Scientist: The target is Leucine rich repeat containing 74B from Elapidae, possibly just one domain of it: MKDSELTVKHRGLSPKAAKALALSLTSNTSIVKLNLSDNGLDGNGAIAMAEMLKENCYISELDLSENRVGIKGAEALSAVLRENPVLVTVKLSGNELNDRAAIYLADALVTNQKVEHLDLSHNMLGQPAGEALGVAMAENVGLKKLDLSWNNFRGQGAVAVAKGLGVGKGTRFESFPEG

The starting minibinder is: MERERELLRERREALERIERLFGGAPYLRIVIERDENGRLSLILSASEDKFPPDESDPELRIVLSDAAQ

Co-folded model of the target and the binder:
Amino acid sequence: MKDSELTVKHRGLSPKAAKALALSLTSNTSIVKLNLSDNGLDGNGAIAMAEMLKENCYISELDLSENRVGIKGAEALSAVLRENPVLVTVKLSGNELNDRAAIYLADALVTNQKVEHLDLSHNMLGQPAGEALGVAMAENVGLKKLDLSWNNFRGQGAVAVAKGLGVGKGTRFESFPEG
Amino acid sequence: MERERELLRERREALERIERLFGGAPYLRIVIERDENGRLSLILSASEDKFPPDESDPELRIVLSDAAQ
């Protein structure tokens, strides 16, 4: 790739290979968009990326979708988000994230006001995650889009998200197609 | 006091509508967006057997008041 994007997708990138790549990216100044989706990073690979992001101030878009990031990876990434001023887009779709992982991320969003797009779709989030992330989205002012699709919410989970957001006065309903 | 009771009823009715429309759906699209003015929208779609929902699936958009700061 000649421009500022590095994509290594669908390559079976192991946790050890991910660590080696993270070390090489720590001092990199040219890559702005990093796409490592659908690899084998696991929690340890995600931790290595989080450690790199403590130092790298150039990567603004990160896609770690479908990497089995898990709770440990989410905790590490959440700790970085509290202090990283550059990340704007973070995609964590399909990473086996549960309610505890979501709570780490929600706590980070209380502090981080730079991330504009967060994709948590295709995980295992339920009612506690929905409420926590709804509250976090309502209190955060930087986040423009939060995707919680295709988790374990069902209707009660959707209610939990709405409760966290503060659904109430001033609420309007629009059906599409309009019913 | 009367105003407060009205707000609680409106909140209850909004939440009950979500439960009625999506309570049985196994697959939910849930997106929260903030527009240029800071206004939040909760976007919900459901399908019984598809990912992602297709054009014919119902979508509920809940637009909240002004964003809090």

Every structure and outcome here is a computer prediction, with nothing measured in a lab.

The first step makes A14V in the binder's first helix and L60M in its third strand. What happens?

Colleague: Predicted binding is improved, and both edits are carried forward. A14 touches only target F173, while the larger valine also reaches V167, G168 and T171. L60 only grazes F173, whereas methionine lies along F173, E174 and S175. Fuller packing probably helps, but neither edit can take the credit alone.

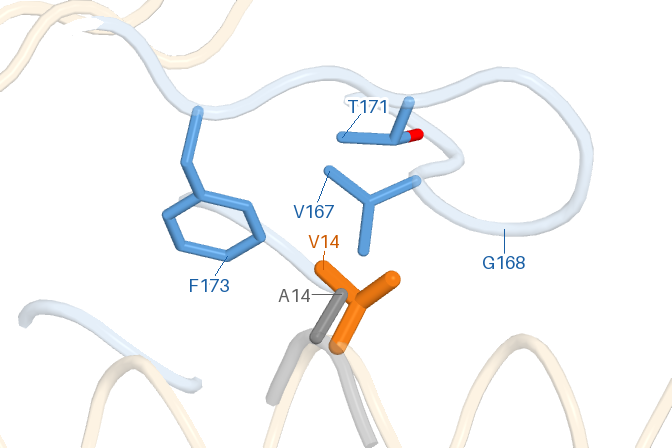
A14V near target V167, G168, T171 and F173, with the old side chain gray, the new one orange and target residues blue. Dashes in these pictures mark polar contacts in a single prediction; the text follows the consensus of the predictions, so the two can differ.

Scientist: What about R34K in the first strand, with P58K in a loop?

Colleague: Predicted binding is unchanged, so neither is kept. R34 hydrogen-bonds to the target backbone at M137, N140, L143 and K144. Lysine keeps the positive charge and preserves all but the L143 bond, though it also loses contact with V141. Residue 58 only brushes target F176 either way.

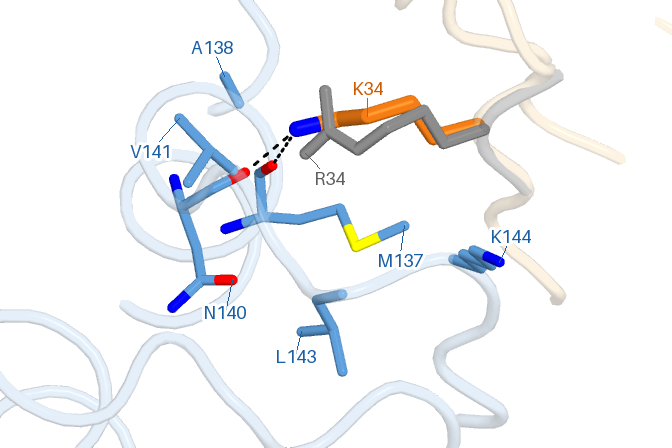
R34K beside target M137, N140, L143 and K144.

Scientist: Next come F51G in a loop and L64I in the third strand.

Colleague: The pair leaves predicted binding unchanged and is set aside. Glycine gives up the ring that rests on target H122 and W150, while isoleucine meets target L165 and V167 just as leucine does.

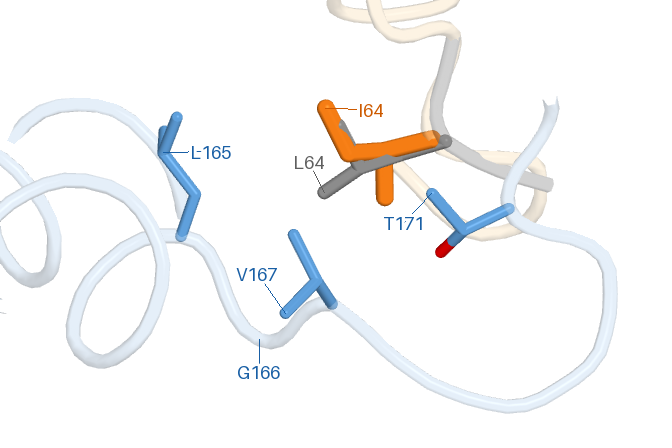
L64I near target L165 and V167.

Scientist: And V31I, in the first strand?

Colleague: There is no real change in predicted binding, so valine stays. Valine touches target K145 and D147, and isoleucine only K145. The extra carbon seems to gain nothing against these charged neighbours.

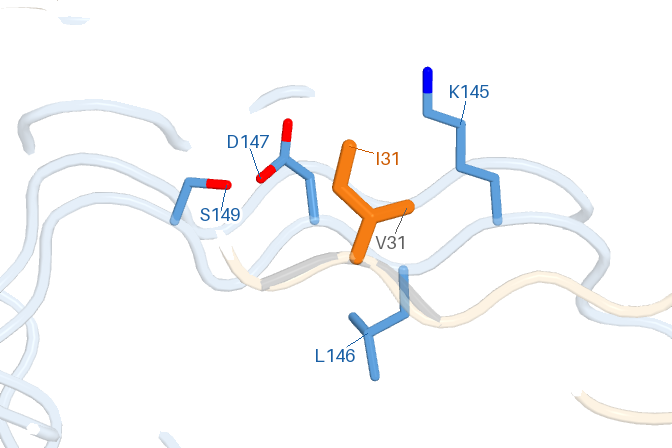
V31I alongside target K145 and D147.

Scientist: How does L21N, in the first helix, fare together with P58K?

Colleague: Predicted binding holds level, and neither edit is adopted. The polar asparagine loses leucine's contact with target F173, and K58 finds no lasting partner. Binder R61 and V63 pick up contacts with target E174, which may offset the losses.

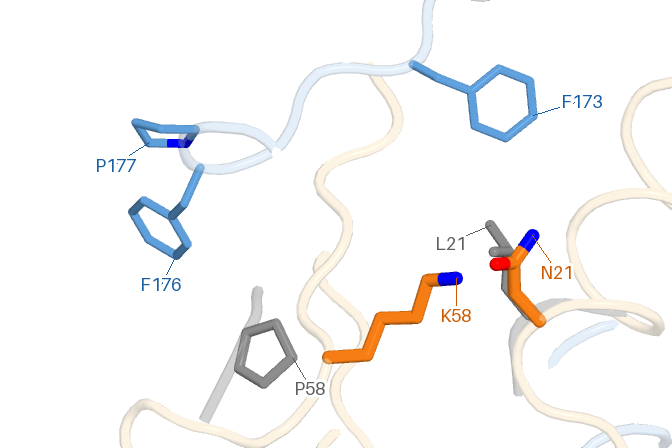
L21N and P58K, with target F173, F176 and P177.

Scientist: Suppose we combine P26E, in a loop, with I32V, in the first strand.

Colleague: Predicted binding is unchanged, and the best design so far stands. Residue 26 skims target R154 in both forms, so the new acid forms no salt bridge. I32 sits among target M137, L146, V161 and L165. The shorter valine loses side-chain contact with L146 and V161 but keeps the backbone hydrogen bond to L146, which may be why it is tolerated.

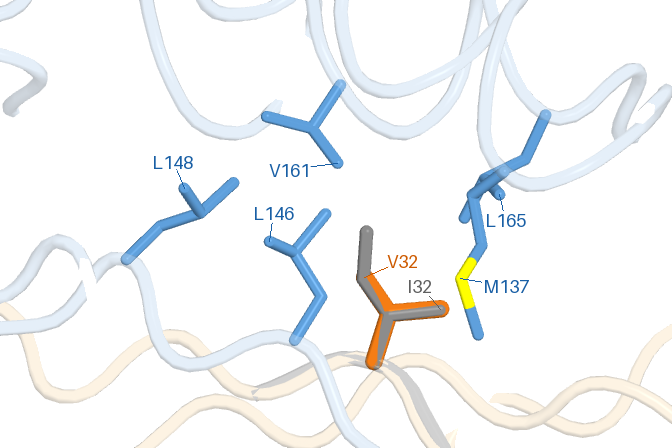
I32V among target M137, L146, V161 and L165.

Scientist: What does F51G do by itself?

Colleague: It makes no appreciable difference to predicted binding and isn't kept. The contacts with target H122 and W150 disappear, as does one between binder S47 and W150. This aromatic ring appears dispensable.

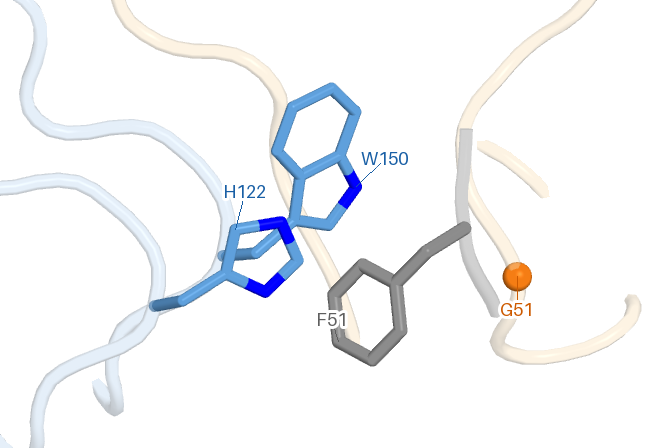
F51G near target H122 and W150.

Scientist: What comes of V63L, in the third strand?

Colleague: Predicted binding is improved, making this the best design so far. V63 pairs backbone to backbone with target R172, whereas L63 pairs with E174, suggesting that the strands slide into a different register. R172 now forms a salt bridge with binder E10, and binder L7 settles against it and target G170. Binder V14 loses target V167 and T171. The benefit probably comes from this rearrangement more than from leucine's own packing.

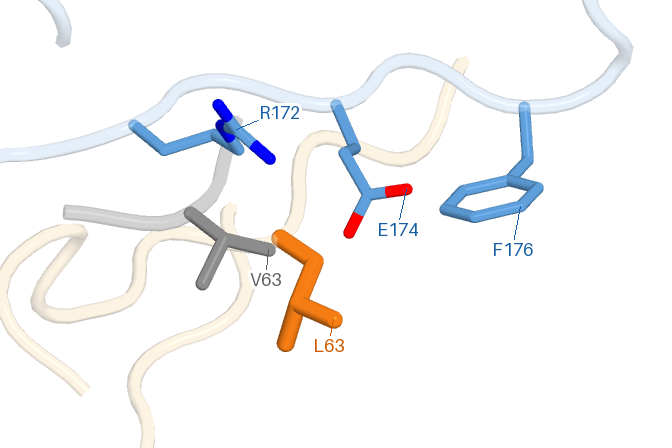
V63L beside target R172, E174 and F176.

Scientist: Now take L7R and E19D, both in the first helix.

Colleague: Together they reduce predicted binding, so both are dropped. R7 loses leucine's contacts with target G170 and R172, and the salt bridge from binder E10 breaks. D19 trades glutamate's packing against target Q156 and V159 for a hydrogen bond to Q156. Charge repulsion between R7 and R172 is plausible, but this step can't separate the edits.

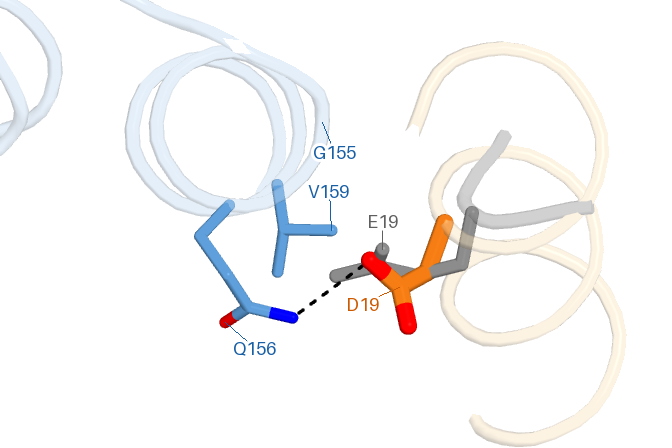
E19D near target G155, Q156 and V159.

Scientist: How about L44I in the second strand, plus L64I?

Colleague: Predicted binding comes out unchanged, and the leucines remain. Branching closer to the backbone, I44 hardly reaches target A158, which L44 leans on. I64 lets go of target T171 but retains L165 and F173, apparently enough hydrophobic contact here.

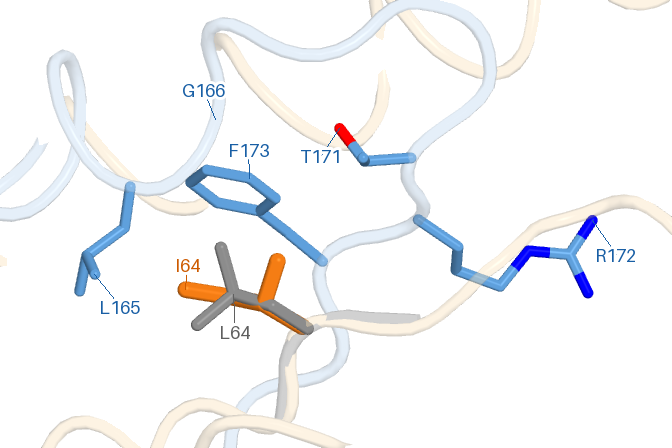
L64I near target L165, T171 and F173.

Scientist: What is the effect of R17A, in the first helix?

Colleague: Predicted binding is reduced, so arginine stays. R17 hydrogen-bonds to target S175 and the backbone of P177, and lies against G179. Alanine has neither the reach nor the hydrogen-bond donors, and only grazes target F173. Binder L7 and E10 also lose R172, so the cost may extend along the helix.

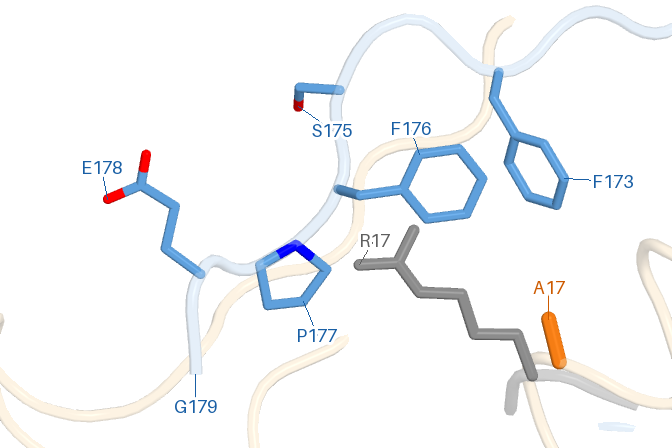
R17A with target F173, S175, P177 and G179.

Scientist: And R61V, in the third strand?

Colleague: That leaves predicted binding where it was, and it isn't carried forward. Both residues make the same backbone hydrogen bond with target F176, which suggests that the main chain does the work here.

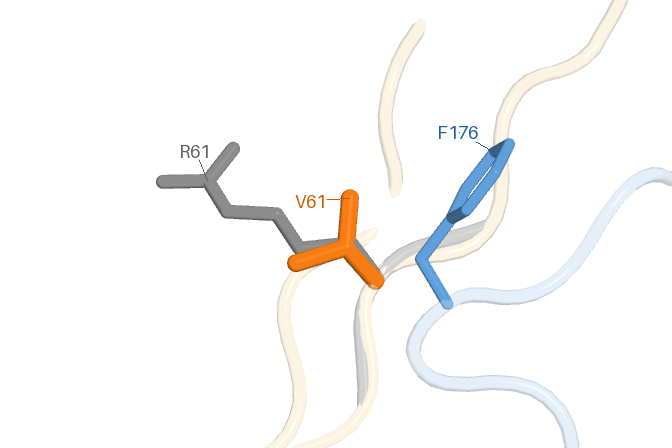
R61V next to target F176.

Scientist: What happens with E10R, in the first helix?

Colleague: The edit reduces predicted binding and is discarded. E10 forms a salt bridge with target R172, while R10 has no stable contact, probably because like charges repel. Binder L7 also loses R172, and binder R11 loses its hydrogen bonds to the backbone of target G166 and T171.

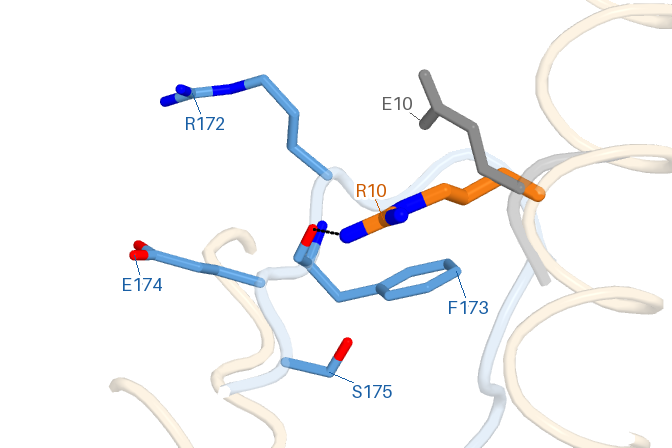
E10R near target R172, F173, E174 and S175.

Scientist: What about L7R alone?

Colleague: Predicted binding is reduced, so L7 is retained. Leucine nestles against target G170 and R172, but arginine only brushes G170. Lost packing and a positive charge near R172 are the likely reasons. L7R is therefore enough to weaken predicted binding without E19D, whose own effect remains unknown.

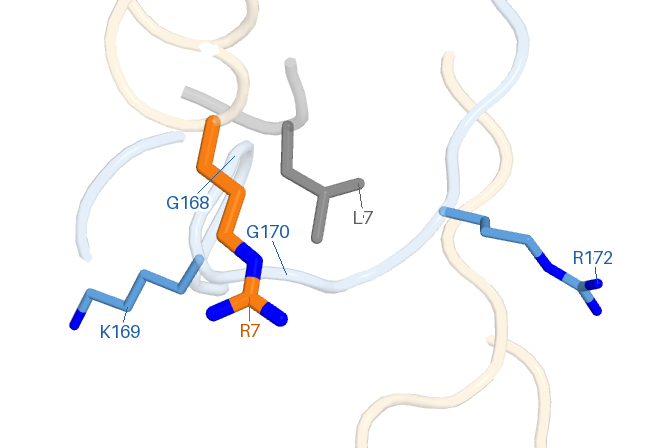
L7R beside target G170 and R172.

Scientist: And E48P, in a binder loop?

Colleague: Predicted binding is unchanged, and the edit is left out. Neither residue makes lasting contact with the target, and the loop seems to tolerate the stiffer proline.

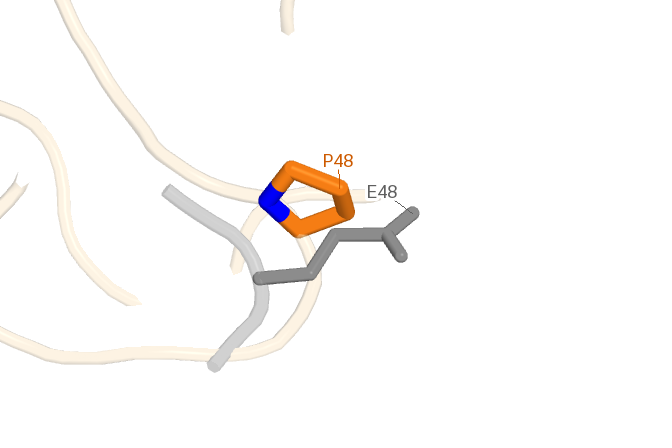
E48P, with no target residue close enough to be drawn.

Scientist: Which design comes out best overall?

Colleague: The one carrying A14V, L60M and V63L, which has a confidently modelled interface and better predicted binding than the start: MERERELLRERREVLERIERLFGGAPYLRIVIERDENGRLSLILSASEDKFPPDESDPEMRILLSDAAQ

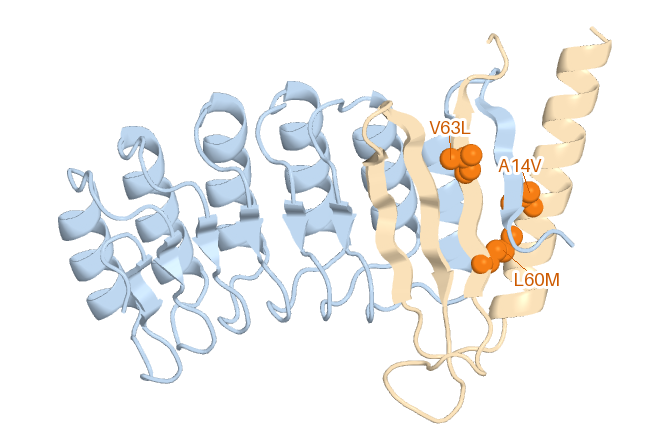
The final complex, with the target pale blue, the binder pale orange and side chains that differ from the start as orange spheres.

Scientist: So what does this target want from a binder?

Colleague: The predictions favor backbone pairing along separate stretches of the target. Binder L28, I30, I32 and R34 run along target W150 to K144, while binder R61, L63, S65 and A67 follow target F176 to G170. Leucine at 63 appears to promote the latter arrangement.

Hydrophobic binder residues, including L15, I18, I30, I32, L42 and L64, cover the target helix from A158 to L165, with isoleucine to valine tolerated at 32 and leucine to isoleucine at 64. V14 and M60 help only as a tested pair, and M60 has no steady contact in the final model.

The clearest side-chain preferences lie on the binder's first helix: a hydrophobic residue at 7 and an acid at 10 for target R172, and a long hydrogen-bond donor at 17 for target S175 and P177. The predictions argue against arginine at 7 or 10 and against trimming 17 to alanine, while the side chains at 48, 51 and 61 appear to offer more freedom.